# Side-chain changes in a minibinder against single-stranded DNA-binding protein

The binder covers a stretch of β-strands and adjoining loops on single-stranded DNA-binding protein, where exposed tryptophans lie among small, polar and charged side chains. The binder itself is a helical protein of 93 residues.

Target sequence: MARGVNKVILIGNLGADPEVRYMSNGGAVCNVTLATSESWKDKNTGEQQERTEWHRVVFYRRLAEIVGEYLKKGSKIYVEGKLQTRKWQDKNGQDRYTTEIIANEMQMLDSRGGGGNFDSAPASRPEPVAEPAAMGAGAGEFDDDIPF

Starting binder: SAERRSLQRKIRELQKIVKKAEKKLKEGNRKKLRKFVFDLMFLLVLVQMMHPDKGITDEDLQELADYFNAGNLKKALKKAKEMLKKVEEADAQ

Structure prediction before any mutation:
Amino acid sequence: MARGVNKVILIGNLGADPEVRYMSNGGAVCNVTLATSESWKDKNTGEQQERTEWHRVVFYRRLAEIVGEYLKKGSKIYVEGKLQTRKWQDKNGQDRYTTEIIANEMQMLDSRGGGGNFDSAPASRPEPVAEPAAMGAGAGEFDDDIPF
Amino acid sequence: SAERRSLQRKIRELQKIVKKAEKKLKEGNRKKLRKFVFDLMFLLVLVQMMHPDKGITDEDLQELADYFNAGNLKKALKKAKEMLKKVEEADAQ
């Protein structure tokens, strides 16, 4: 088989505070949900429309520790990574498949977080997570500075 | 256990956000309601991601997202509360 491209690039906001866990081999893992939004004008009504999509993003090792230390709900980041599907079984013994984005690079984009570009490892694939992790998606809009 | 404590922290946060969302629904504050329903949606995704055996399905999340993206924040909040109840019941067992 010819080799293909498995690349994901996202800019979005964290939907919840990150939580770092450690695998049995000692490696750090951080699961986040990342929100991306798009907007357009409805052709029929002329009103502004918005759609938000969530994304499940997993960080490993050094990058996981950086995410856990420096990011919080609402942080805006740039992420590069790849899709990876893992199999797990639910309580009924049925197979379930979850597609996650395994991050290779993260850059902080908002000024609150102190800023910085971080890479995980230059050419290595992250190893699969050995234990089940919570499923997540991308974060949405965090705007609490507008009073009503 | 560490996993159960992590889940319980998320349950408490979800409960807190639900109370805030219900208050904003009663006040008619659509912008703040949207903010809190957004927070509920993404925290529920994280709960499923980190605790996949606690009852939240992909179908649950898609329905919630559909209501949210359609601007039906009342139905989105109702769905989020149903999902939280499923998680609470799973934790109690």

All structures and effects on binding here are computed, not measured, and reflect how a predictive model rates the interface. Each step alters the best design so far, called the parent, and is compared with it.

## Q48K and A90S

In the parent, Q48 hydrogen-bonds to target R56, while A90 makes no lasting contact. Swapping in Q48K and A90S is predicted to leave a far weaker binder. The variant cannot be placed reliably on the target. A lysine beside an arginine plausibly brings repulsion, although the two changes are not separated.

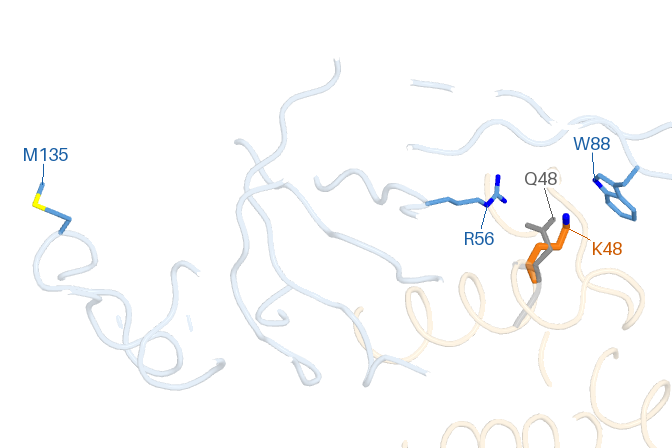
Q48K with target R56, W88 and M135, showing the old side chain in gray, the new in orange and target residues in blue. These views use one predicted model apiece and draw its polar contacts as dashes; the discussion ignores those that don't recur across predictions.

## S6N and N69Y

Binder S6 hydrogen-bonds to target E19, and binder N69 rests against target R51 while bonding to the backbone of T52. With S6N and N69Y, modelled binding drops sharply. No dependable arrangement of the complex emerges. Either change could break a hydrogen bond that depends on side-chain length.

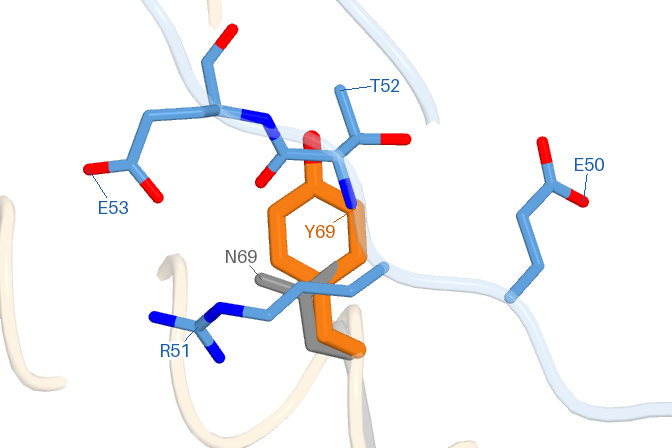
N69Y, overlaid on the parent's pose, with target E50, R51 and T52.

## M49I

Binder M49, on the second helix, lies against target N31, R56 and E100. In the modelled complex, M49I is a strongly affinity-reducing change. The binder's position becomes uncertain, perhaps because a shorter, β-branched side chain cannot follow methionine's path across these residues.

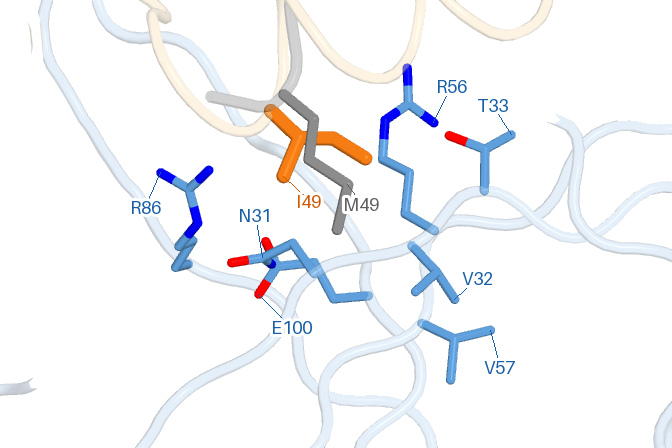
M49I with target N31, R56 and E100.

## F42G

Binder F42, midway along the second helix, touches target G15, A35, T52 and W54. Carrying F42G, the design is predicted to bind far more strongly, and it becomes the parent. The binder shifts, and G42 makes a backbone hydrogen bond to target T33. Binder F38 now reaches target W54, and binder V45 reaches target R56. The ring probably held the helix away from the strands, so that a closer fit outweighs glycine's usual cost in a helix.

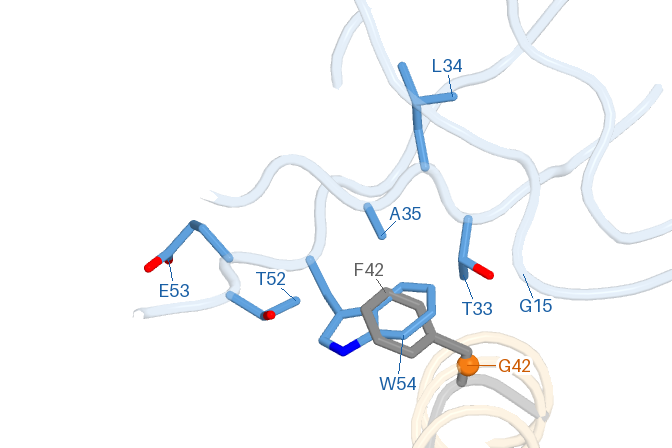
F42G with target G15, T33, A35, T52 and W54.

## D53E

Binder D53, in a loop, only grazes target W88. The computed verdict on D53E is roughly neutral for binding, and the parent is kept. The glutamate brushes target K91 instead. Retaining the charge at such a marginal contact apparently alters little.

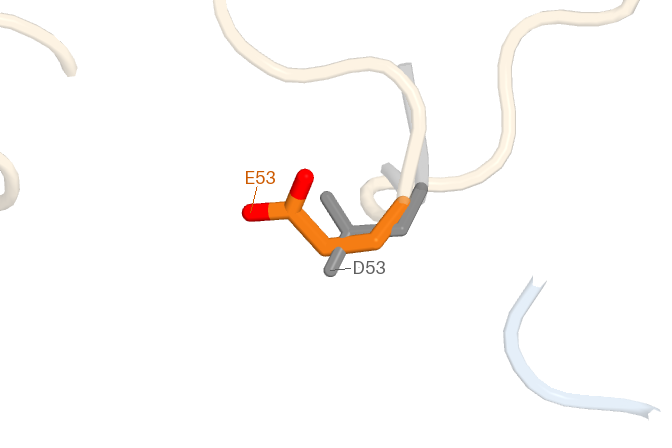
D53E, with no target residue near enough to draw.

## M49Q

In this parent, M49 contacts target N31 and R56. M49Q is a predicted regression from the parent. Glutamine touches the same residues, so the difference may lie in its polar amide, which is costlier to bury. Together with M49I, this suggests a need for both reach and nonpolar character.

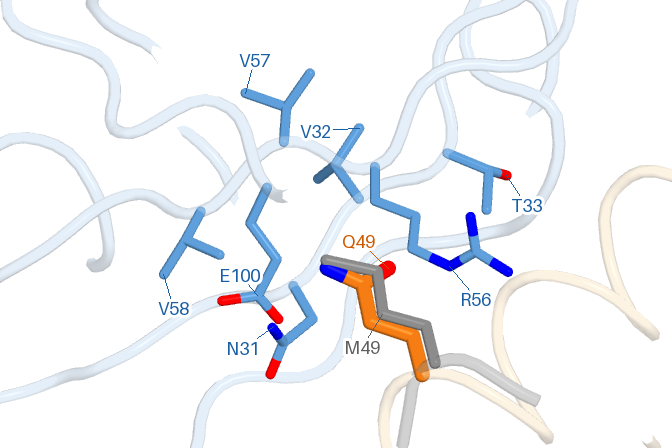
M49Q with target N31, R56 and E100.

## E13P and L46Y

Binder E13 skims target K73, and binder L46 sits against target N31. Introducing E13P and L46Y is expected to weaken binding. P13 has no lasting contact, whereas Y46 meets target A16, E19 and T33 and bonds to the E19 backbone. However, binder R9 loses its salt bridge to target E19, and binder V45 leaves target R56. Proline may distort the first helix, tyrosine may displace its neighbours, or both.

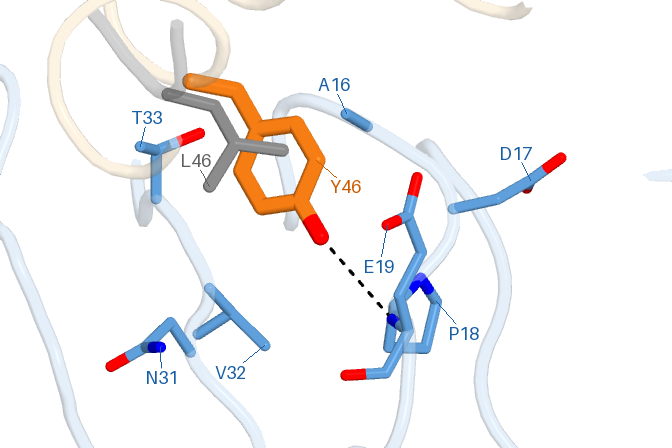
L46Y with target A16, E19, N31 and T33.

## M41Y

Binder M41 leans on target W54. When M41Y is tried, predicted binding falls steeply. Tyrosine still touches that tryptophan, so the contacts do not explain the loss; a rigid ring may simply be too bulky here.

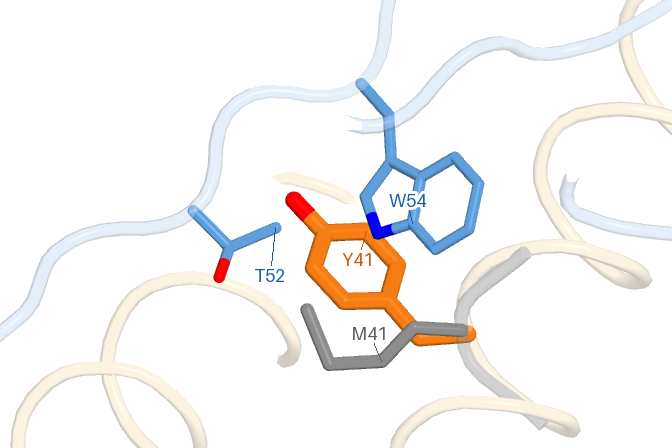
M41Y with target T52 and W54.

## L73Y

Binder L73, on the fourth helix, has no sustained contact with the target. For the complex, L73Y is computed to be affinity-enhancing, and it is carried forward. Tyrosine makes no sustained contact either, so any benefit is presumably indirect, perhaps through the packing of the binder's own helices.

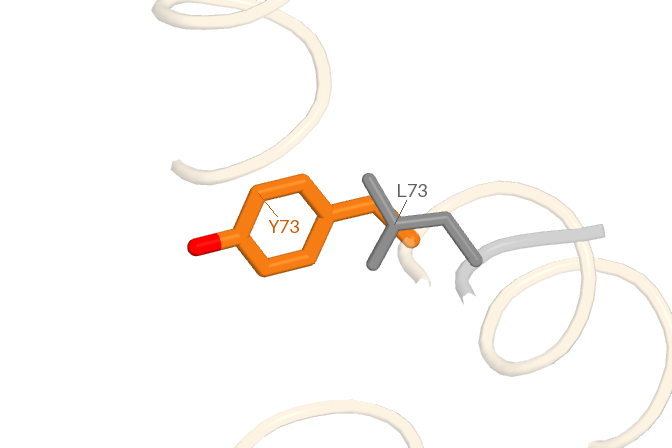
L73Y, with no target residue close enough to show.

## L25E and K31Y

Neither L25, on the binder's first helix, nor K31, on its second, steadily engages the target. With L25E and K31Y, the design is expected to bind more weakly than the parent. The new residues also lack steady contacts, but the interface rearranges. Binder V45 and L46 gain packing, while binder L43, M50 and A65 lose target A16, E19 and W54, respectively. A charge replacing leucine may unsettle the fold, though K31Y could also be responsible.

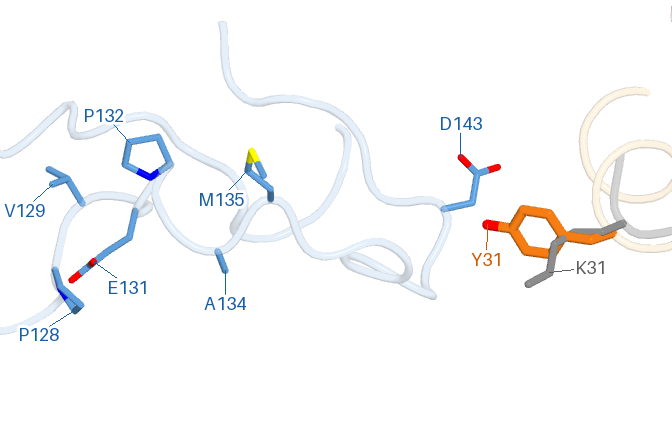
K31Y with target residues including P128, E131 and M135.

## G28L

Binder G28 lies in the loop between the first two helices, without a regular target partner. The model judges G28L strongly destabilizing for binding. Leucine finds no partner either, and binder M50 loses contact with target E19. That seems too little to explain the result; the turn may require backbone angles that favor glycine.

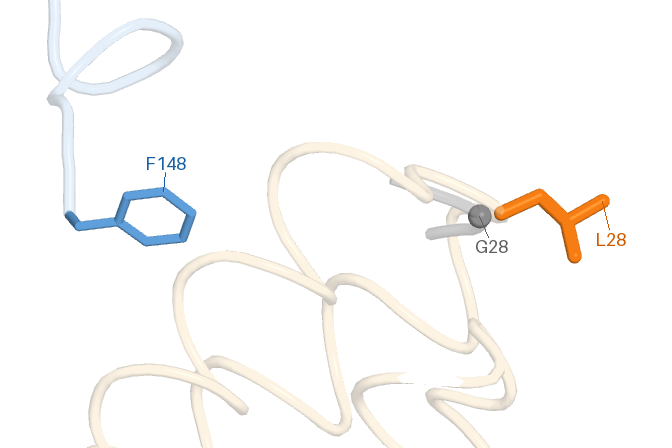
G28L with target F148.

## A65F

Binder A65, on the third helix, touches target W54. A65F registers as essentially no change in predicted binding, and the parent stands. Phenylalanine keeps that contact, binder V45 gains target W54, and binder L46 gains target V32 and T33. Losses may offset these gains: binder M50 and F68 leave target E19 and W54, respectively, and binder D58 loses its salt bridge to target R56.

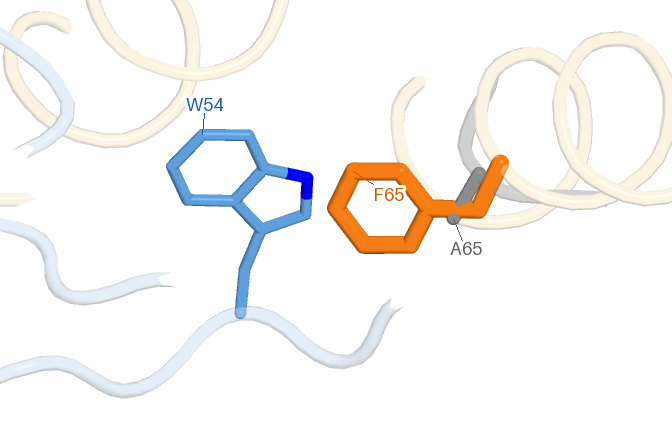
A65F with target W54.

## M41Q and A65F

Binder M41 and A65 both rest on target W54. Swapping in M41Q and A65F together is predicted to give a stronger binder, which becomes the parent. Both new residues lie against the tryptophan, and Q41 also hydrogen-bonds to it. The surrounding contacts shift much as with A65F alone. Since that change was neutral by itself, the gain points to glutamine, whose slim, flexible chain offers an amide to the indole. Whether it needs F65 beside it is untested.

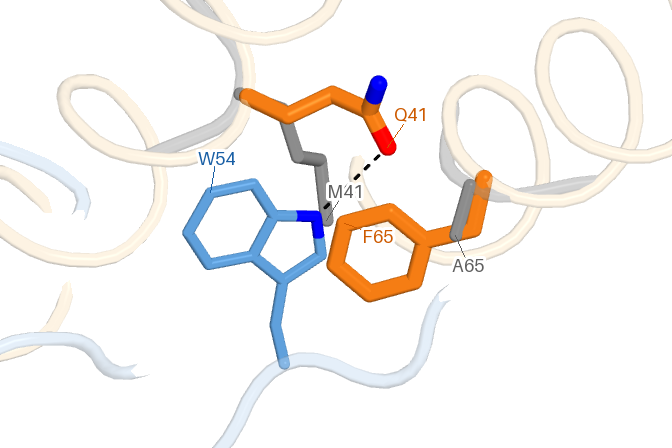
M41Q and A65F with target W54.

## G42Y and F68Q

Binder G42 makes its backbone hydrogen bond to target T33, while binder F68 just reaches target T52. With G42Y and F68Q, binding drops heavily in the model. Y42 keeps the bond and contacts target L14, G15, T33 and W54, and Q68 hydrogen-bonds to that tryptophan. The binder shifts, and despite some gains elsewhere, its F38, V45 and L46 lose target A35, W54 and T33, respectively. A ring at position 42 probably obstructs the fit again, although F68Q may contribute.

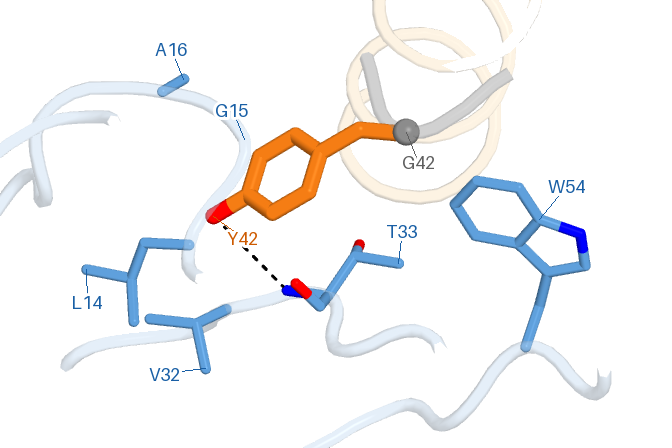
G42Y with target L14, G15, T33 and W54.

## L25I and L33D

Binder L25 and L33 make no persistent target contacts. In the complex, the combination of L25I and L33D is predicted to reduce affinity greatly. The model finds no reliable placement for this variant. If these leucines support the binder's core, a charged aspartate would be especially disruptive, but neither change is tested alone.

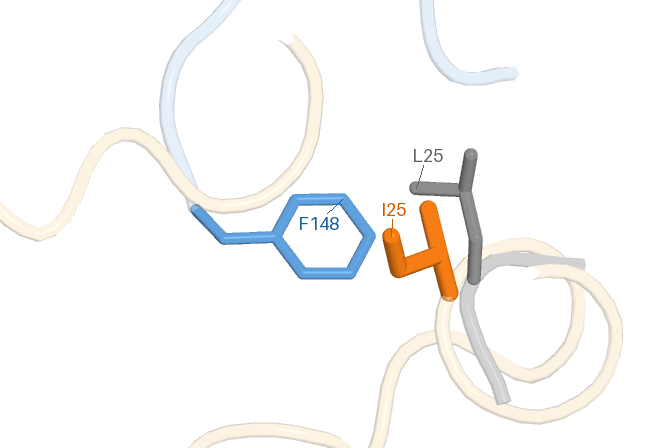
L25I, superimposed on the parent's pose, with target F148.

## V45S

Binder V45 sits against target T33, W54 and R56. Carrying V45S, the design is predicted to bind about as well as the parent, which is retained. Of those partners, serine keeps only T33. Possibly in compensation, binder L43 regains target A16, and binder D58 recovers its salt bridge to target R56.

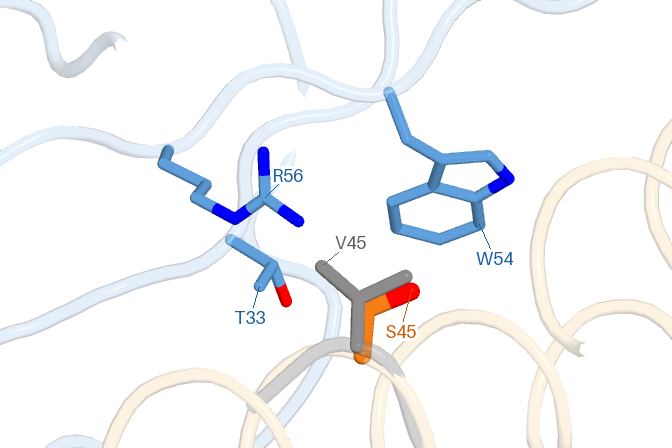
V45S with target T33, W54 and R56.

## The design with M41Q, F42G, A65F and L73Y

The best design overall carries these four changes and is predicted to bind far more strongly than the starting binder.

Final binder: SAERRSLQRKIRELQKIVKKAEKKLKEGNRKKLRKFVFDLQGLLVLVQMMHPDKGITDEDLQELFDYFNAGNYKKALKKAKEMLKKVEEADAQ

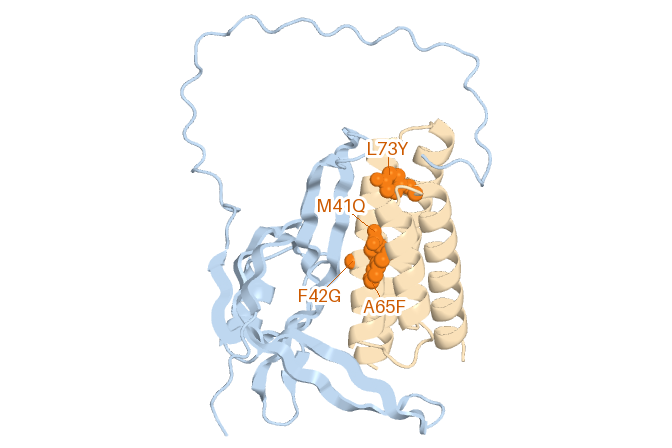
The whole final complex, with the target in pale blue, the binder in pale orange and side chains that differ from the start as orange spheres.

The predictions favor a second helix lying close against the target's strands, with glycine at binder position 42 next to target T33. Around target W54, they favor binder F38 and F65 with a hydrogen-bonding glutamine at 41. Binder L46 and M50 extend the nonpolar surface over target N31, and position 49 does best with the long, flexible methionine. Position 45 accepts valine or serine, and tyrosine is preferred to leucine at 73.

Polar contacts complete the modelled interface, though none is tested in isolation. Binder S6, R9 and K10 meet target E19, while binder R34, D39, Q48 and N69 pair with target E50, K73, R56 and T52, respectively.

The predictions disfavor aromatic rings at binder positions 41 and 42, isoleucine or glutamine at 49, and leucine in place of the loop glycine at 28. Less certainly, because the changes came in pairs, they argue against a positive charge facing target R56, proline within the first helix, and acidic replacements for binder L25 and L33.